Q: What surface does this nanobody cover on the DUF6968 domain-containing protein from Phenylobacterium?

Target sequence: MIILERTFNSDGGDSILLEVSKPEPDEADFRCSFRLIRPDGVREGYAMGVDSLQALLLALQKAHINLLAYRRDSGRQVQWLEMQDLGLPLPPYVTASDFDALPD

Starting nanobody: QVQLVESGGGSVQAGGSLRLSCAASGNTSSLHFMGWFRQGPGKEREGVASIMLEFDVTYYTDSVKGRFTISQDNAKNTIYLQMNSLKPEDTAMYFCAGVPKSLGGSPRIERYVYWGRGTQVTVSS

Predicted complex (target, then binder):
């Protein structure tokens, strides 16, 4: 069951749709699934948390990082409301500029 | 403290394949990146491939893209480097390295704190 959505703009009038599903119990933890519907196909993922809120927050972080990696690897535009900032959370040890750096 | 142990090096003819492994032990939950570096004779150490462990995001130097694949097995705290279509210029000592979450950031060489002893890869023409 999809509970959250966001559309991101890409090149040539294309778009990327983020769909986040309701966190569900999974054994002792919670699983929150998401998918990114991109011009090149669908990318699915999930995160596990100790409760439904943590699972959701971690799924949003993972979706954000996937979008930043996609932007780096494809060279395509990925924006929200014409901004480079996609309005999604990140872990404290990751920044968006980390995806612009090349390995030494 | 994290310890890194490489294996899987050896000699192979050009066009061949090798798979390197790097097992991590100790405080492995503190790791942000693991990766592979190499140093050929008379050359500076250079990055080859790295992986952001929690998110499975990878980085490759241009000369190995399409030929090498970095991957991980979280249950074993191990990363792999599948090296295909090997060339004589890939001959080098290959090092496994790690970046802690406390440093964060991108997989730049100066952020790598943990280093293995290396494993030799030799590609003959």
């Amino acid at each position: 069951m999809i509970i959250l959505e966001r559309t991101f703009n890409s090149d040539g009038g294309d778009s990327i749709l983020l769909e986040v599903s309701k966190p569900e119990p999974d054994e002792a933890d919670f699983r929150c699934s998401f998918r990114l519907i991109r011009p090149d196909g669908v990318r699915e993922g999930y995160a596990m948390g100790v409760d439904s809120l943590q699972a959701l927050l971690l799924a949003l972080q993972k979706a954000h990082i996937n979008l930043l990696a996609y932007r780096r690897d494809s060279g395509r535009q990925v924006q929200w409301l014409e901004m480079q900032d996609l309005g999604l959370p990140l872990p404290p040890y990751v920044t968006a500029s980390d995806f612009d750096a090349l390995p030494d | 403290q994290v310890q890194l142990v490489e294996s899987g090096g050896g000699s192979v003819q050009a066009g061949g394949s090798l798979r390197l492994s790097c097992a991590a032990s100790g405080n492995t939950s503190s790791l942000h990146f693991m990766g592979w570096f190499r140093q050929g004779p008379g050359k500076e150490r250079e990055g080859v491939a790295s992986i952001m462990l929690e998110f499975d995001v990878t980085y490759y130097t241009d000369s190995v893209k399409g030929r090498f694949t970095i991957s991980q097995d979280n249950a074993k705290n191990t990363i792999y480097l599948q090296m295909n279509s090997l060339k004589p210029e890939d001959t080098a000592m290959y090092f496994c390295a790690g970046v802690p979450k406390s440093l964060g950031g991108s997989p730049r060489i100066e952020r790598y704190v943990y280093w293995g002893r290396g494993t030799q890869v030799t590609v003959s023409s």

A: It covers a helical face running from the target's Lys62 to Arg72, and a stretch near the end of the chain that includes Pro91, Tyr93, Asp98, Phe99 and Pro103. Numbering is sequential along each chain, with no antibody scheme. All structures and binding effects here are computed, not measured.

Q: The binder's Gly105, in CDR3, makes a backbone-to-backbone hydrogen bond with the target's Tyr93. Would the G105H mutant be predicted to lose grip?

A: Yes, its predicted grip loosens. The mutant has no reliable pose from which to read contacts. Glycine allows close approaches and unusual backbone angles, and histidine may interfere with either.

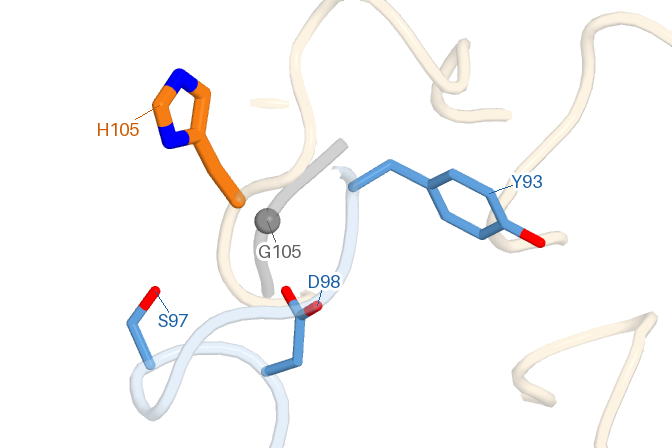
G105H beside the target's Tyr93, Ser97 and Asp98, with the old side chain gray, the new one orange and target residues blue. Here and below, any dashes link polar atoms that lie close in one sampled model; only those that persist from model to model count as bonds in the text.

Q: The binder's Tyr59, in CDR2, rests against the target's Arg72 and Pro103, and hydrogen-bonds to Arg72 and the backbone of Asp98. Is Y59P a predicted help, a hindrance or neither?

A: A hindrance, and its placement becomes uncertain. Proline lacks tyrosine's reach and hydroxyl, and may also distort the binder's backbone.

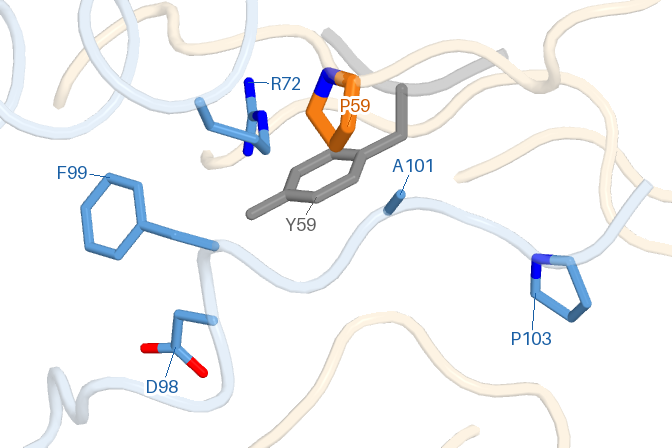
Y59P with the target's Arg72, Asp98 and Pro103.

Q: The binder's Ser50, in CDR2, has no steady target contact, while Gly105 bonds to the target's Tyr93. Indicate whether S50P with G105T raises, lowers or preserves predicted binding.

A: It lowers it, leaving no dependable pose. Threonine could restrict the CDR3 loop, or proline could disturb the fold beneath CDR2. The two effects cannot be separated.

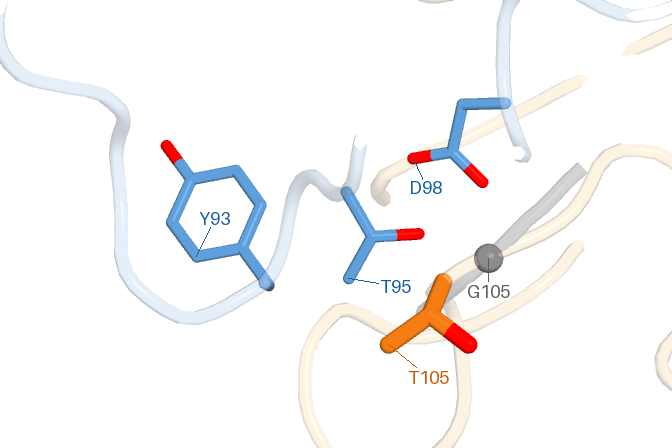
G105T with the target's Tyr93, Thr95 and Asp98.

Q: In CDR2, the binder's Glu54 hydrogen-bonds to the target's Tyr93, and Tyr59 reaches the target's Arg72, Asp98 and Pro103. Is the E54I, Y59L mutant predicted to bind worse than the working design, still the starting sequence?

A: Yes, worse, with no clear docking position. Neither new side chain can form hydrogen bonds, so losing those at either position may matter.

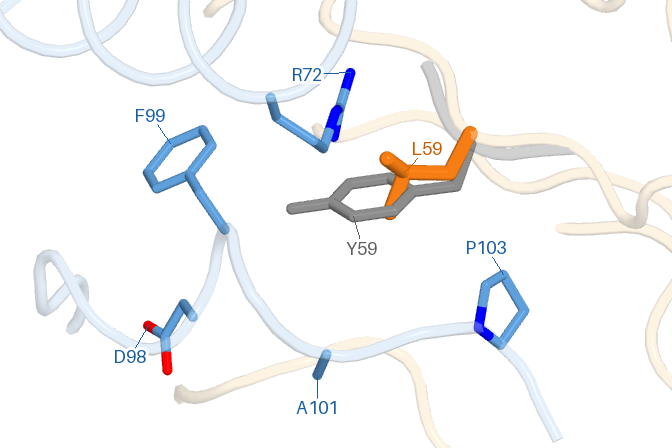
Y59L, laid onto the earlier design's pose, with the target's Arg72, Asp98 and Pro103.

Q: The binder's Phe55, in CDR2, lies against the target's Lys62, Ile65 and Pro91, and its Ser106, in CDR3, touches the target's Asp98. Tell me what F55D with S106K does to predicted affinity.

A: It lowers it, and the pose is unresolved. Lysine near Asp98 looks attractive, but aspartate puts a charge where a ring covered largely nonpolar surface. That is a plausible cost, though neither mutation is isolated.

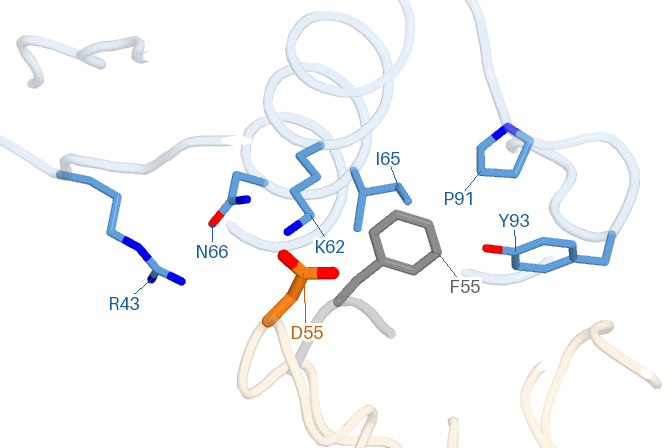
F55D with the target's Lys62, Ile65, Pro91 and Tyr93.

Q: With the binder's Ser106 touching the target's Asp98, would S106E alone be expected to loosen the grip?

A: No, the predicted grip stays about the same. Glutamate brings a like charge close to Asp98, but perhaps water softens the repulsion. The mutation is not kept.

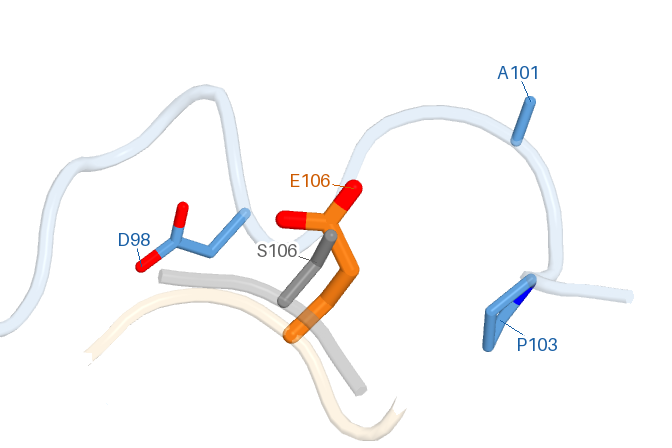
S106E with the target's Asp98, Ala101 and Pro103.

Q: The binder's Phe55 covers the target's Lys62, Ile65 and Pro91, and its Lys101, in CDR3, leans on the target's Tyr93. What is the predicted verdict on F55I with K101R?

A: A hindrance, with no trustworthy pose. Both mutations keep the broad chemistry, so shape may matter: isoleucine is branched rather than flat, and arginine has a wider tip than lysine. Either could be responsible.

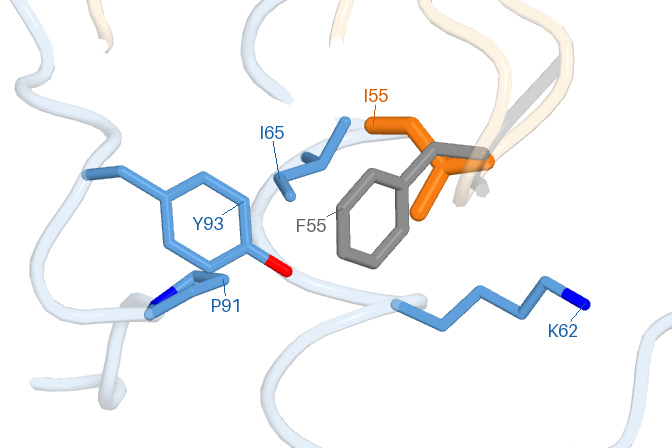
F55I, laid onto the earlier design's pose, with the target's Lys62, Ile65, Pro91 and Tyr93.

Q: The binder's Glu54 and Gly105 both hydrogen-bond to the target's Tyr93. Does E54Q with G105L raise, lower or preserve predicted binding?

A: It lowers it, and the mutant cannot be placed with confidence. Glutamine can still hydrogen-bond, but lacks the charge. Leucine's bulk is a reasonable suspect given G105H, although this pair does not establish that.

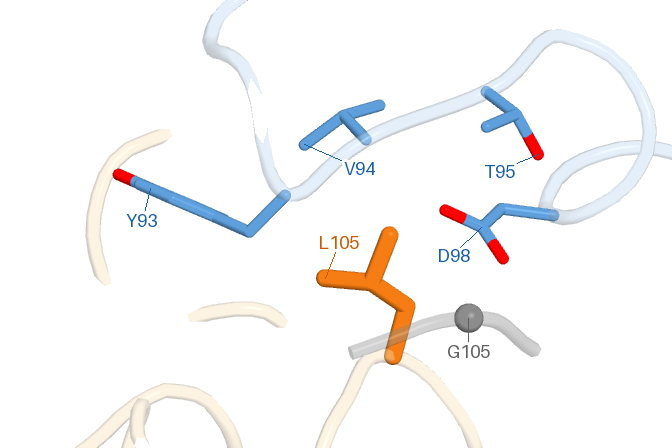
G105L with the target's Tyr93, Val94, Thr95 and Asp98.

Q: Back at the binder's Ser106, against the target's Asp98, is the S106H mutant a worse predicted binder than the working design?

A: No, it is roughly equivalent. Histidine touches the target's Asp98 and also Leu102, with no evident benefit. This position seems to have room for larger side chains, but the working design keeps serine.

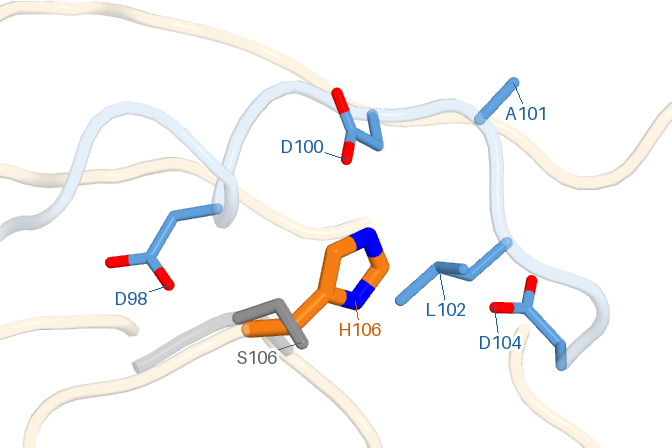
S106H with the target's Asp98, Ala101 and Leu102.

Q: The binder's Gly105 bonds through its backbone to the target's Tyr93. Tell me what G105R does to predicted affinity.

A: It lowers it, and no convincing pose emerges. Arginine might have paired with the target's nearby Asp98, but like histidine it probably costs the loop space or flexibility.

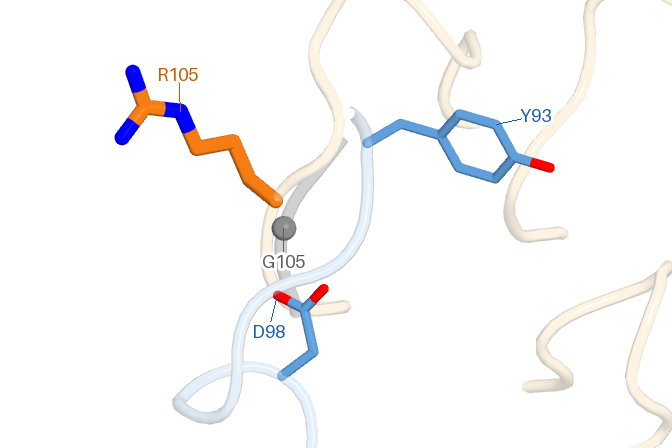
G105R with the target's Tyr93 and Asp98.

Q: Near that same Gly105 bond to the target's Tyr93, the binder's Pro107 only grazes the target's Pro103. Would G105L with P107I be predicted to lose grip?

A: Yes, the predicted grip loosens and the arrangement is uncertain. Exchanging both a flexible glycine and a rigid proline may reshape CDR3. Every replacement of Gly105 so far accompanies a setback, so Ile107 cannot be judged separately.

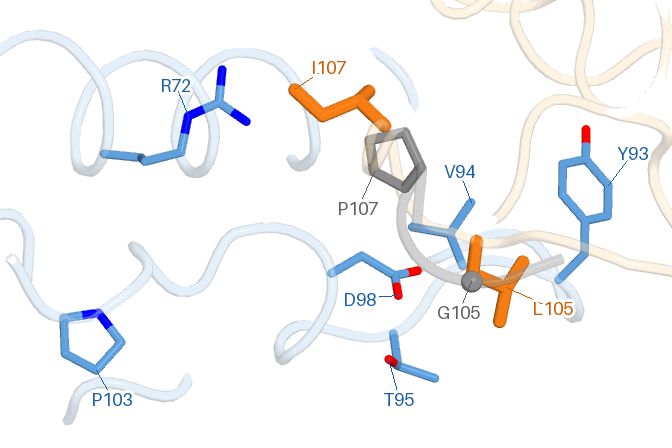
G105L and P107I with the target's Tyr93, Asp98 and Pro103.

Q: The binder's Phe33, in CDR1, makes no lasting target contact, and Ser106 touches the target's Asp98. Is F33Y with S106D a predicted help, a hindrance or neither?

A: A help, and this mutant becomes the working design. Tyr33 also has no steady contact, and Asp106 sits against Asp98 despite their like charges. The binder's Val57 gains contact with the target's Asn66, while the bond between Gly105 and Tyr93 disappears. The binder may settle a little differently, but these contacts do not explain the gain or show which mutation supplies it.

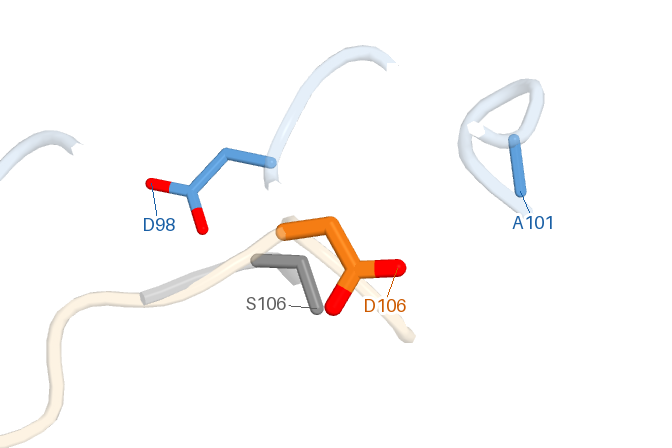
S106D with the target's Asp98 and Ala101.

Q: In this working design, the binder's Glu54 still bonds to the target's Tyr93, while Tyr59 now rests on the target's Leu102 and Pro103. Indicate whether E54Q with Y59E raises, lowers or preserves predicted binding.

A: It lowers it sharply, with no credible pose. Glutamate is probably a poor substitute for a ring against two nonpolar residues, especially on an acidic stretch of the target. Gln54 may contribute too.

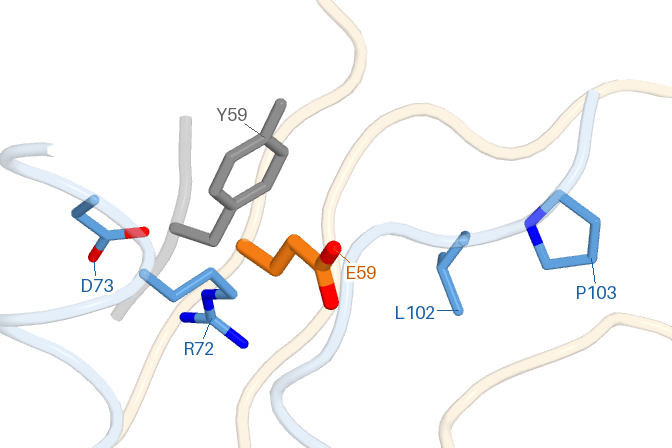
Y59E with the target's Arg72, Asp73, Leu102 and Pro103.

Q: The binder's Phe55 now touches the target's Gln61 as well as Lys62, Ile65 and Pro91, and the backbone of its Asp56 hydrogen-bonds to the target's Arg43. Is the F55W, D56R mutant predicted to bind worse than the working design?

A: Yes, far worse, and its position is in doubt. Tryptophan may be too large for the site, and arginine brings positive charge near the target's Arg43 and Lys62. Either or both could account for the drop.

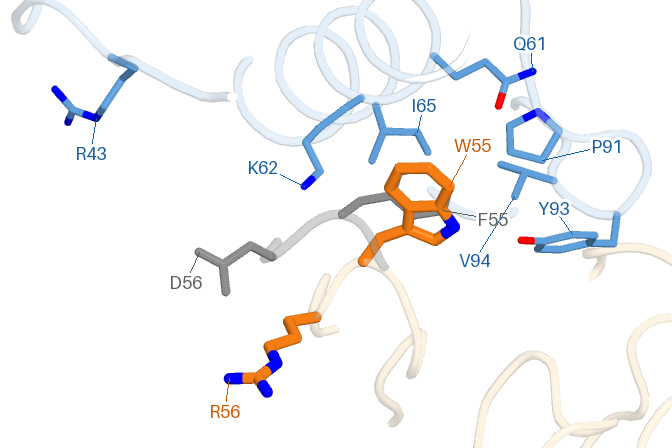
F55W and D56R with the target's Arg43, Lys62, Ile65 and Pro91.

Q: The binder's His32, in CDR1, lies against the target's Tyr93. Tell me what H32L does to predicted affinity.

A: It raises it greatly, and the mutation joins the working design. Leucine keeps the Tyr93 contact. The binder's Gly105 regains its backbone bond with Tyr93, its Pro107 gains one with the target's Asp104, and its Asp106 loses contact with the target's Asp98. A nonpolar side chain probably fits the tyrosine ring better than polar histidine does, which may let CDR3 settle more favorably.

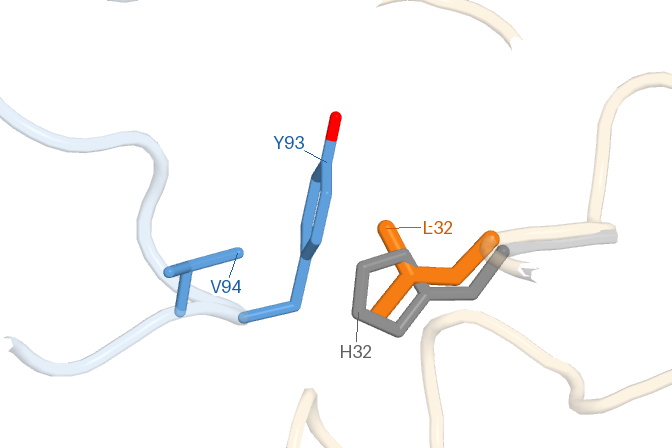
H32L with the target's Tyr93 and Val94.

Q: Neither the binder's Leu53, in CDR2, nor its Val99, in CDR3, has a steady target contact. Would L53P with V99L be predicted to lose grip?

A: No, its predicted grip tightens, and both mutations are kept. Neither new residue makes steady contact, so the effect is presumably indirect. Proline might stiffen CDR2, or leucine might improve packing within the binder.

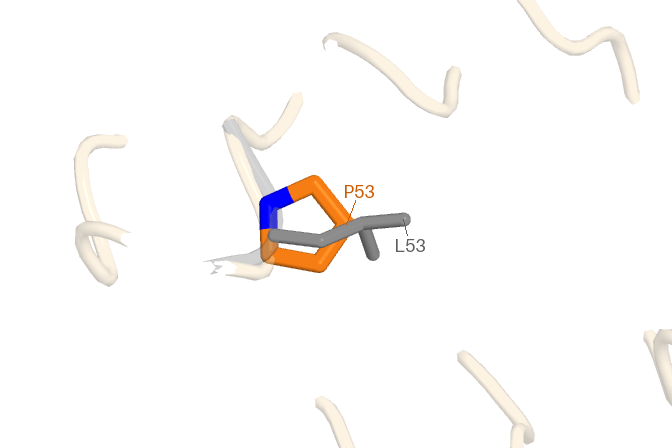
L53P, with no target residue close enough to be drawn.

Q: Which design comes out best overall?

A: This last mutant, which carries H32L, F33Y, L53P, V99L and S106D. It is predicted to bind far better than the start, with a confidently modelled interface.

Final nanobody: QVQLVESGGGSVQAGGSLRLSCAASGNTSSLLYMGWFRQGPGKEREGVASIMPEFDVTYYTDSVKGRFTISQDNAKNTIYLQMNSLKPEDTAMYFCAGLPKSLGGDPRIERYVYWGRGTQVTVSS

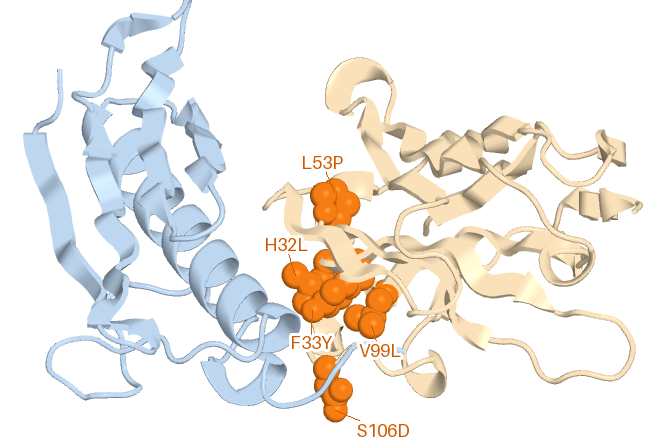
The final complex, with the target pale blue, the binder pale orange and side chains that differ from the start as orange spheres.

Q: What does this target want from a binder?

A: The predictions favor surrounding the target's Tyr93. The binder's Leu32 packs against it and the neighboring Val94, Phe55 and Lys101 also touch it, and Glu54 and the Gly105 backbone hydrogen-bond to it. The clearest single lessons are nonpolar leucine at 32 and glycine at 105.

They also favor mostly nonpolar side chains across the rest of the site. The binder's Phe55 covers the target's Lys62, Ile65 and Pro91, Val57 meets Ile65, Asn66 and Ala69, Met52 meets Phe99, and Tyr59 lies on Leu102 and Pro103. Backbone hydrogen bonds add to this, from the binder's Phe55 to the target's Asn66, from Asp56 to Arg43, and from Pro107 and Ile109 to Asp104.

On the binder, position 106 tolerates several polar side chains, and residues without steady target contact can matter too. The predictions argue against adding a side chain at 105 or replacing Tyr59, particularly with proline. They also discourage changing Glu54 or Phe55, though those only ever change alongside another mutation.